Designing a minibinder against a probable nicotinate-nucleotide adenylyltransferase

Target sequence: MEIILYGGSFDPIHIGHAFVANEVYQQFRPDKFIFMPAGQSPHKTSRPNVSDQHRLNMIEQTIDYLQFGEIDTFELEQSGKSYTYQTVLYLKEKYKNCTLKILIGYDQYEVIDKWYNLEAIASLASFIVVNRSRDELNLREPFIPFTLPMMDVSATDIRRRMLNGQSVKCLLLDEVEKYIREEHLYEEKKSD

Starting binder sequence: SEAYERMKNEMENKYERLKEIAENGSGLTKEEIIDLLYDLFDLMQDLYSLKETKETVRELFKELGYSEEDFLEFLGDEAQHPGFDFDFLGSR

The two are predicted to dock like this:
């Protein structure tokens, strides 16, 4: 059973995440595609974050659009820091004898040698490295390069636009934007 | 917006605190100073690109007397959380 793990804050999940998920799914055709929302960073103390349940609901809207994928809440249930090694151990126990591929970006790959317990992770899983550079990548095992067209979208830009009353059309799936509007997420609150 | 301006002011205050520590020292441990750098990094990701954020924090490491290896270890710890929002842009 092949499993692809896609971790992220998804705050909010946007068209870039959906694009990457779909392109990877079409190329690899895994038996399971898991969205693994991260727990809130303990380093953020200065502003309210969008609740876990809201992020889960937005991911569910994206799964409904994609027609594949499922959510695993393991990382949301952890207290403190959550390292990928712990998630890998959890998934290998939950899905014994699975083939696990971890979907990461090139920025994560650049510092992959500093990851906690990388050797153990690499003995249990391989990595799909999403490359947006025009340069062809040669990566050592177990890293698999996957080049996609450039897409100028980020959750940071979306959150900034929404705080400033600017349009986010074409940056979010329609049902995700609708949900955000209905729940008044990422809006400037009174007392700000 | 007022919320955006407050986040910028908070970021600037955290940045200036770290600059003051680098220049004048402090009673804080390296671990405590690294925690402040994580706070700044996380807040900057709400305001700036990942590229800008990495460069700013790299320079702070240098000013604090920390090595490039220390910075790469910091980035590695930050980047290995699956919630790390990687840059969808190519080099510009």
């Amino acid at each position: 059973m092949e499993i692809i793990l896609y971790g992220g804050s998804f705050d909010p999940i946007h068209i870039g995440h959906a694009f990457v998920a779909n392109e990877v799914y079409q190329q690899f055709r895994p038996d399971k595609f898991i969205f693994m929302p991260a727990g809130q960073s303990p380093h953020k103390t200065s502003r309210p974050n969008v609740s876990d349940q809201h992020r889960l609901n937005m991911i569910e809207q994206t799964i409904d659009y994609l027609q594949f994928g499922e959510i695993d809440t393991f990382e949301l249930e952890q207290s403190g820091k959550s390292y990928t090694y712990q998630t890998v151990l959890y998934l290998k126990e939950k899905y014994k004898n699975c083939t696990l591929k971890i979907l990461i970006g090139y920025d994560q790959y650049e510092v992959i040698d500093k990851w906690y317990n990388l050797e153990a992770i690499a003995s249990l899983a391989s990595f799909i490295v999403v490359n947006r550079s025009r340069d062809e990548l040669n990566l050592r095992e177990p890293f698999i390069p996957f080049t996609l067209p450039m897409m100028d979208v980020s959750a940071t830009d979306i959150r900034r636009r929404m705080l400033n009353g600017q349009s986010v059309k074409c940056l979010l799936l329609d049902e995700v934007e609708k949900y955000i509007r209905e729940e008044h997420l990422y809006e400037e609150k009174k007392s700000d | 917006s007022e919320a955006y301006e407050r986040m910028k002011n908070e970021m600037e205050n955290k940045y200036e605190r770290l600059k003051e520590i680098a220049e004048n020292g402090s009673g804080l441990t390296k671990e405590e100073i690294i925690d402040l750098l994580y706070d700044l990094f996380d807040l900057m990701q709400d305001l700036y690109s990942l590229k800008e954020t990495k460069e700013t924090v790299r320079e702070l490491f240098k000013e604090l007397g920390y090595s490039e290896e220390d910075f790469l270890e910091f980035l590695g710890d930050e980047a290995q959380h699956p919630g790390f929002d990687f840059d969808f842009l190519g080099s510009r």

All structures and binding effects described here were predicted by computer, not measured.

Round 1 changed the binder's Ala3 to Leu, Arg6 to Tyr and Leu89 to Tyr, and against the starting design it likely tied on binding. Leu3, in the first helix, added packing on the target's Pro48 and Leu163, while Tyr6 only grazed the surface. Loop position 89 traded the target's Asp152 for Arg132, Pro149 and Met150. Losses at the target's His43, Lys44 and Ser46 may have offset these gains. The starting sequence remained the working design.

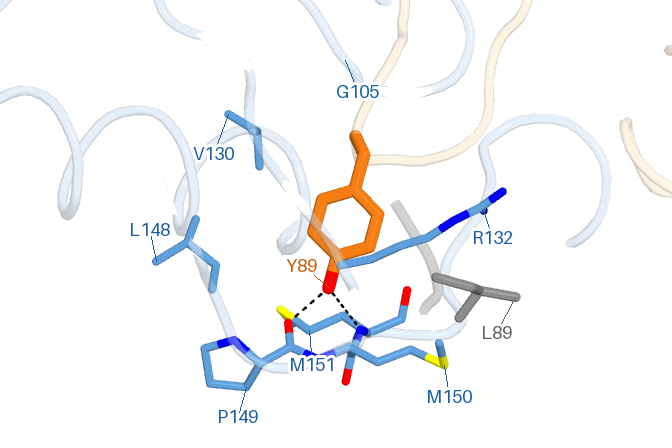
Leu89 to Tyr near the target's Arg132, Pro149 and Met150, with the old binder laid onto the new pose, the old side chain gray, the new one orange and target residues blue. Dashes in these pictures mark polar contacts in a single prediction; the text counts only contacts that most of the models share.

In round 2, with Asp46 changed to Ser and Leu72 to Val, predicted recognition of the target was poorer. Asp46, in the second helix, had formed salt bridges with the target's Lys44, Arg47 and Arg159, whereas Leu72 had made little contact. The lost charge was the likelier cause, but the variant could not be placed reliably on the target, leaving this uncertain. Both edits were dropped.

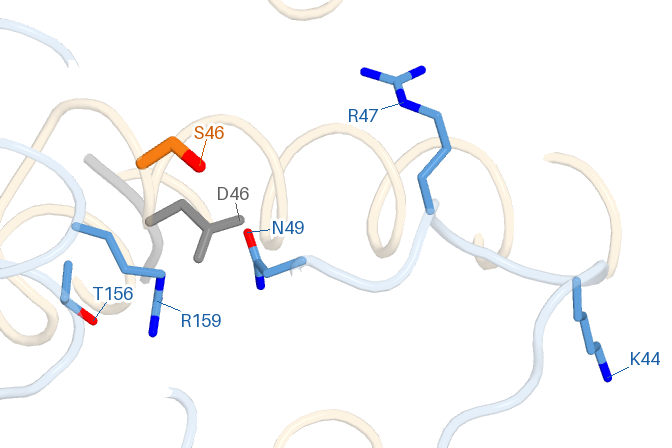
Asp46 to Ser, with the target's Lys44, Arg47 and Arg159.

Round 3 modelled Glu78 to Ala, Ala79 to Ser and Phe84 to Tyr, and suggested better binding. Position 78 made no lasting contact either way. Ser79, in the fourth helix, and Tyr84, in the following loop, still packed on the target's Gln108, and their hydroxyls added hydrogen bonds to its Trp115 and Asp107, respectively. Adding polar partners while preserving packing plausibly helped. All three edits were kept.

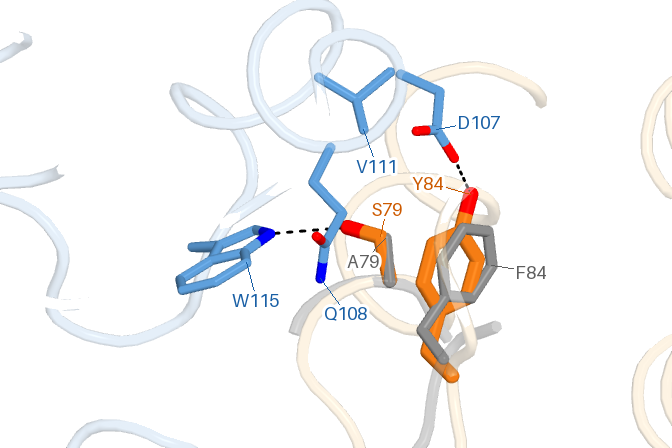
Ala79 to Ser and Phe84 to Tyr, with the target's Asp107, Gln108 and Trp115.

When round 4 introduced Leu47 to Phe and Leu50 to His, predicted binding was essentially unchanged. Before and after, these helical positions only brushed the target, 47 near its Thr156 and 50 near its Asp107. The rings apparently found little to grip, and neither was kept.

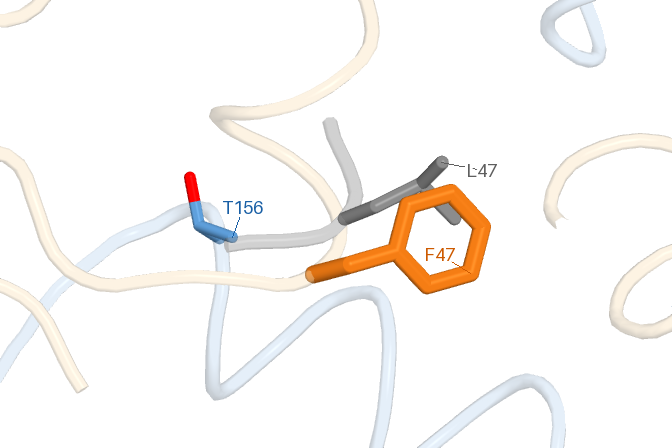
Leu47 to Phe beside the target's Thr156.

Once round 5 put Gln80 to Glu and Pro82 to Met into the sequence, expected affinity was about the same. Glu80, ending the fourth helix, lay against the target's Tyr83 and Trp115 much as Gln had. Met82 gained packing on the target's Pro42 and Lys81, but the binder's Phe86 and Asp87 lost contacts, perhaps cancelling the benefit. The working design stood.

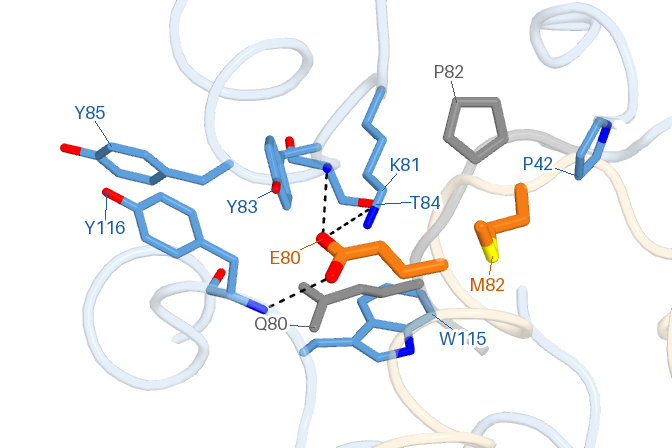
Gln80 to Glu and Pro82 to Met, with the target's Pro42, Lys81, Tyr83 and Trp115.

Round 6, Asp39 to Gly with Leu72 to Tyr, left predicted affinity roughly as it was. Gly39 gave up a hydrogen bond and packing with the target's His43, while the larger Tyr72 settled against its Lys114. Loss and gain may have balanced, and neither edit was retained.

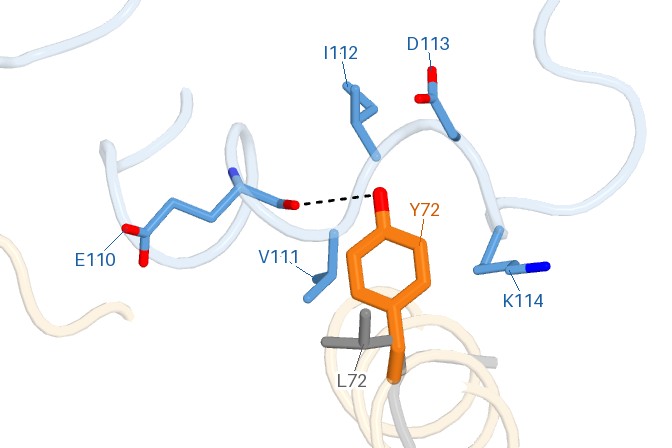
Leu72 to Tyr near the target's Val111 and Lys114.

Round 7 changed Glu73 to Ala and Pro82 to Gly, and against the working design it likely won on binding. Ala73 lost most of its contact with the target's Lys114. In the loop, Pro82 had been only loosely engaged, whereas Gly82 made a backbone hydrogen bond to the target's Ser9. Glycine's flexibility may have allowed this, although the edits were not tested separately. Both were carried forward.

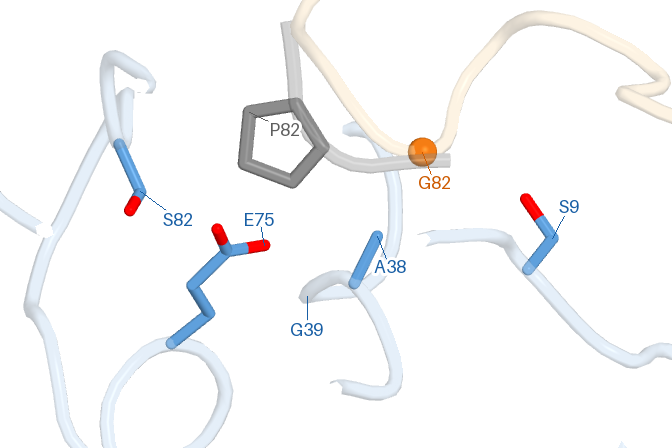
Pro82 to Gly, with the target's Ser9, Ala38 and Gly39.

In round 8, with Glu69 changed to Leu and Arg92 to Lys, computed recognition was poorer. Leu69, in the fourth helix, could not keep the salt bridge to the target's Lys114. At the binder's tail, Arg92 had packed on the target's Met150, close to its like-charged Arg132, and Lys92 scarcely reached Met150. Either loss could have mattered, and both edits were discarded.

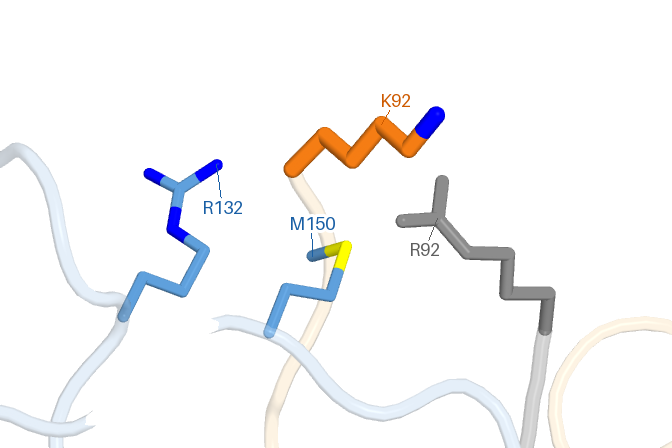
Arg92 to Lys near the target's Arg132 and Met150, with the old binder laid onto the new pose.

Round 9 modelled Asp35 to Ala and Gln80 to Arg, and suggested much poorer binding. Ala35, in the second helix, lost its packing on the target's His43. Arg80 kept contact with the target's Trp115 and added its Tyr83 and Thr84, so the contacts did not explain so large a drop. Neither edit was kept.

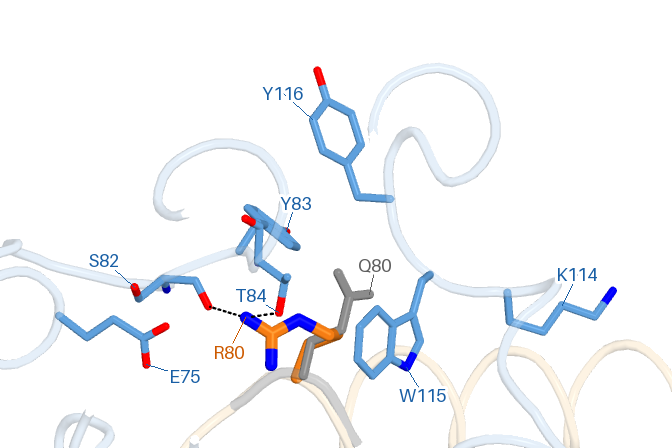
Gln80 to Arg among the target's Tyr83, Thr84 and Trp115.

When round 10 introduced Gly83 to Tyr and Gly90 to Ser, predicted binding improved. Both loop glycines had made only glancing contact. The binder's new Tyr83 lay along the target's loop from Gly39 to Pro42 and against its Lys81, while Ser90 hydrogen-bonded to the target's Asp152. A flat ring probably suited that stretch by covering surface that glycine left bare. Both edits joined the working design.

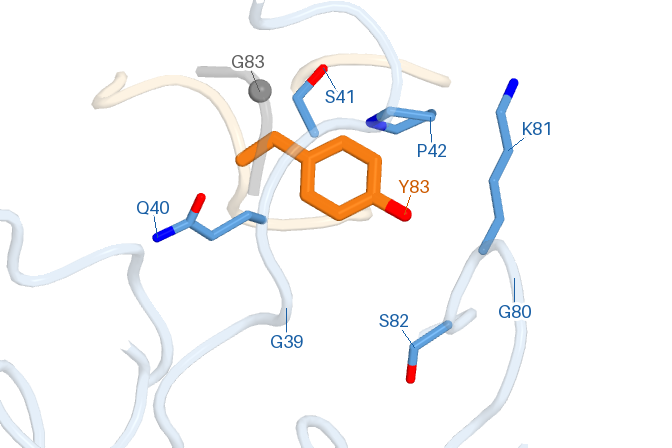
Gly83 to Tyr, with the target's Gly39 to Pro42 and Lys81.

Once round 11 put Gln45 to Met and Glu69 to Asp into the sequence, expected affinity was higher. Position 45, in the second helix, kept its backbone hydrogen bond to the target's Thr156, and Asp69 kept the salt bridge to its Lys114. With only mixed changes elsewhere, the contacts offered no clear explanation. Both edits were adopted.

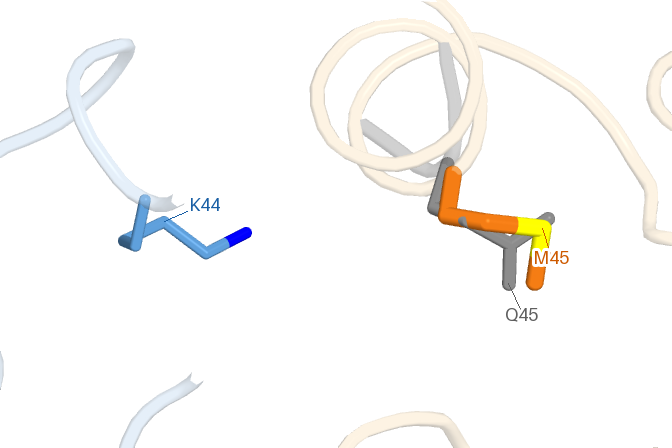
Gln45 to Met near the target's Lys44.

Round 12, Glu10 to Asp with Tyr84 to Phe, weakened predicted affinity. Asp10, in the first helix, gained a hydrogen bond and packing at the target's Ser46. The binder's Tyr84 had by now switched its hydrogen bond to the target's Ser41, and Phe, lacking the hydroxyl, lost it. This seemed the likelier cost, and both edits were dropped.

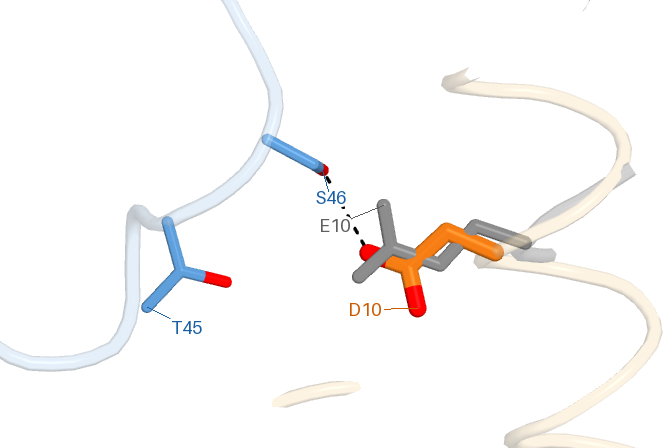
Glu10 to Asp beside the target's Thr45 and Ser46.

Round 13 changed Tyr48 to Phe and Leu50 to Asp, and against the working design it likely lost on binding. Position 48 stayed in faint contact with the target's Thr156. Leu50, now packed on the target's Asp107, gave way to a second negative charge beside it. Repulsion would fit both this result and the earlier tolerance of His50. Neither edit was retained.

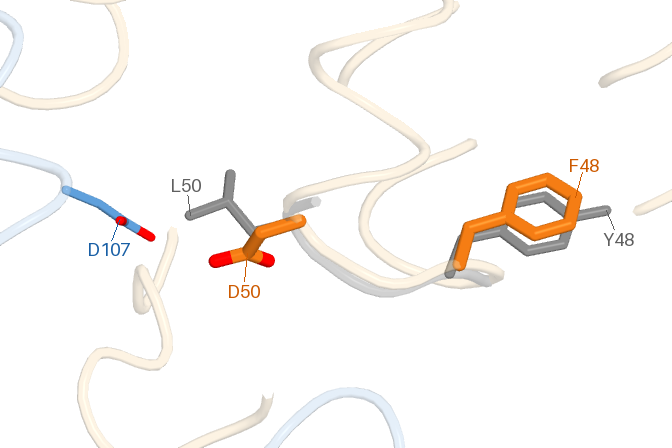
Leu50 to Asp and Tyr48 to Phe, with the target's Asp107.

In round 14, with Gln80 changed to Arg and Leu89 to Asp, predicted recognition was far poorer. Arg80 still packed but lost Gln's hydrogen bonds to the target's Thr84 and Tyr116. Leu89 had by then settled among the target's Phe19, Val20, Leu148, Met150 and Met151, with a backbone hydrogen bond to Met151. Asp89 lost nearly all of this, as might be expected of a charge at a greasy site. The blame could not be divided, and both edits were discarded.

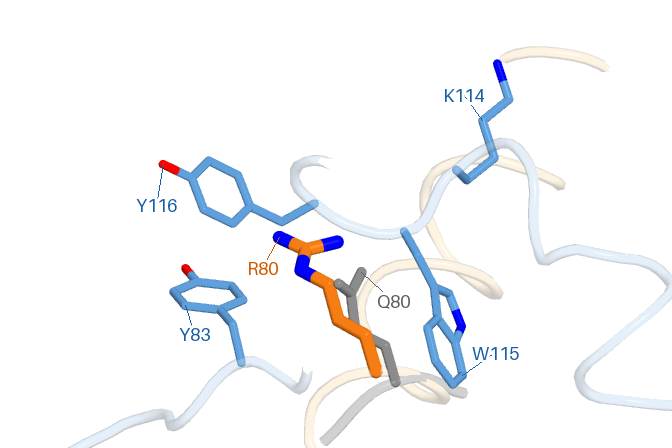
Gln80 to Arg, with the target's Tyr83, Trp115 and Tyr116.

Round 15 modelled Arg92 to Gln alone and suggested better binding. This came despite the loss of a salt bridge that Arg92 had by then formed with the target's Asp152. The binder's Ser91 gained a backbone hydrogen bond to Asp152, and its Asp87 engaged the target's His14 and Ser154. A neutral end residue may have let the tail settle better. The edit was kept.

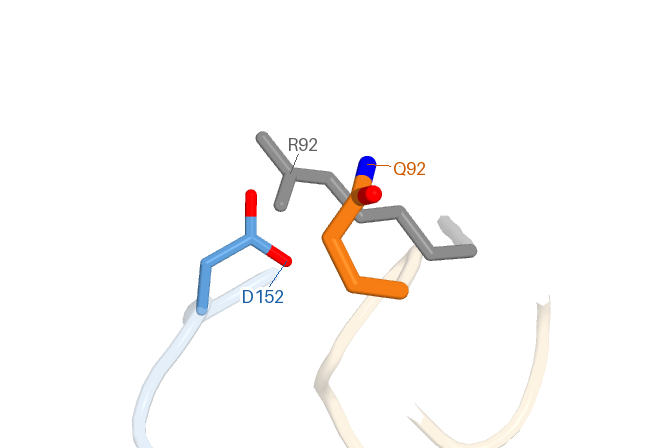
Arg92 to Gln beside the target's Asp152.

When round 16 introduced Tyr83 to Gly, predicted binding was greatly weakened. The ring's packing on the target's Gly39 to Pro42 shrank to glancing contacts. As a lone edit, this showed how much the modelled interface depended on that tyrosine, which stayed.

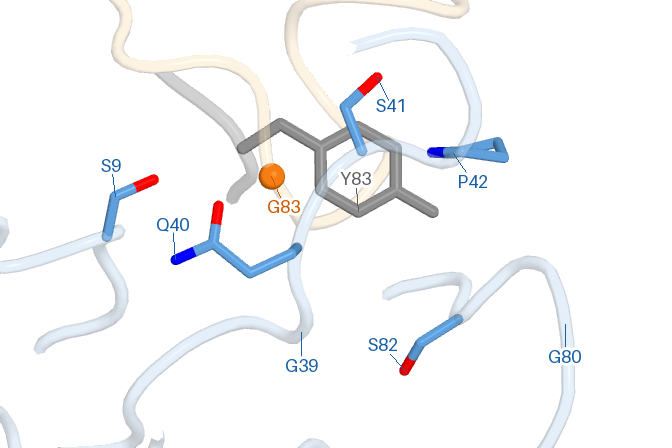
Tyr83 to Gly along the target's Gly39 to Pro42.

Once round 17 put Tyr84 to Phe into the sequence by itself, expected affinity was lower. The hydrogen bond to the target's Ser41 vanished again, and the binder's neighboring Gly82 and Tyr83 also lost contacts. The hydroxyl thus appeared to steady this part of the loop, and Tyr84 was retained.

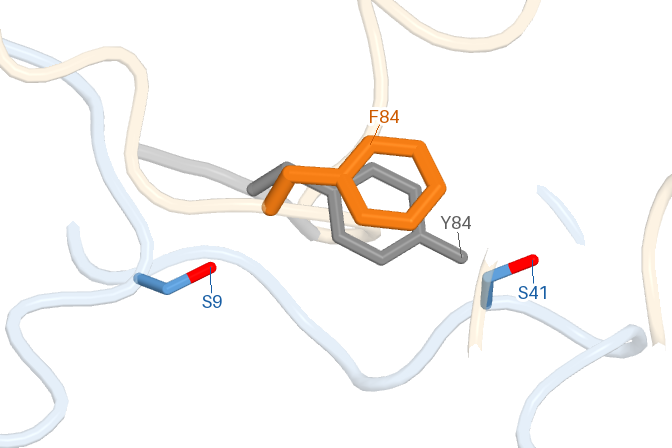
Tyr84 to Phe, with the target's Ser9 and Ser41.

Round 18, Tyr83 to Ser with Leu89 to Ser, sharply weakened predicted affinity. Ser83 hardly reached the target's Gly39 and Ser41, and Ser89 left the hydrophobic site for the target's Ser154. Small polar side chains apparently could not replace the lost packing, though losing Tyr83 alone might have accounted for the drop. Neither edit was kept.

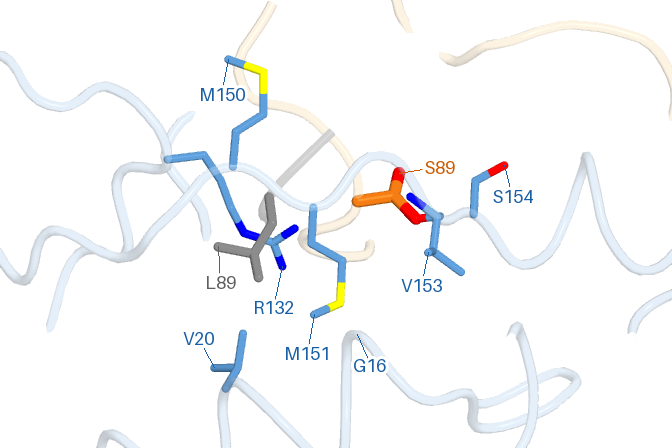
Leu89 to Ser, with the target's Val20, Met151 and Ser154.

The best design overall came from round 15 and carried the edits of rounds 3, 7, 10, 11 and 15. It was predicted to bind far better than the start, with a confidently modelled interface.

Final binder sequence: SEAYERMKNEMENKYERLKEIAENGSGLTKEEIIDLLYDLFDLMMDLYSLKETKETVRELFKELGYSEDDFLAFLGDASQHGYYDFDFLSSQ

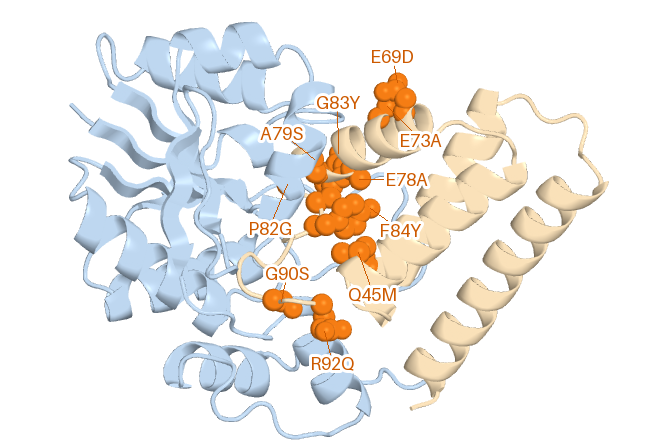
The whole final complex, with the target pale blue, the binder pale orange and side chains that differ from the start as orange spheres.

The predictions favored a binder anchored largely by its C-terminal loop. Single edits gave the firmest evidence: tyrosine at binder position 83 to cover the target's Gly39 to Pro42, tyrosine at 84 to offer a hydroxyl to the target's Ser41, and glutamine over arginine at 92. The binder's Phe88 and Leu89 supplied hydrophobic bulk around the target's Val20, while its Ser79, Gly82, Asp85 and Ser90 supplied hydrogen bonds, though none of these was tested alone. On the helices, the models favored acids at 46, facing the target's Lys44, Arg47 and Arg159, and at 69, facing its Lys114.

They disfavored shrinking the binder's Tyr83 or removing the hydroxyl of its Tyr84. Less certainly, because these came in paired edits, they argued against arginine at 80, small polar or acidic residues at 89, and an acid at 50 beside the target's Asp107.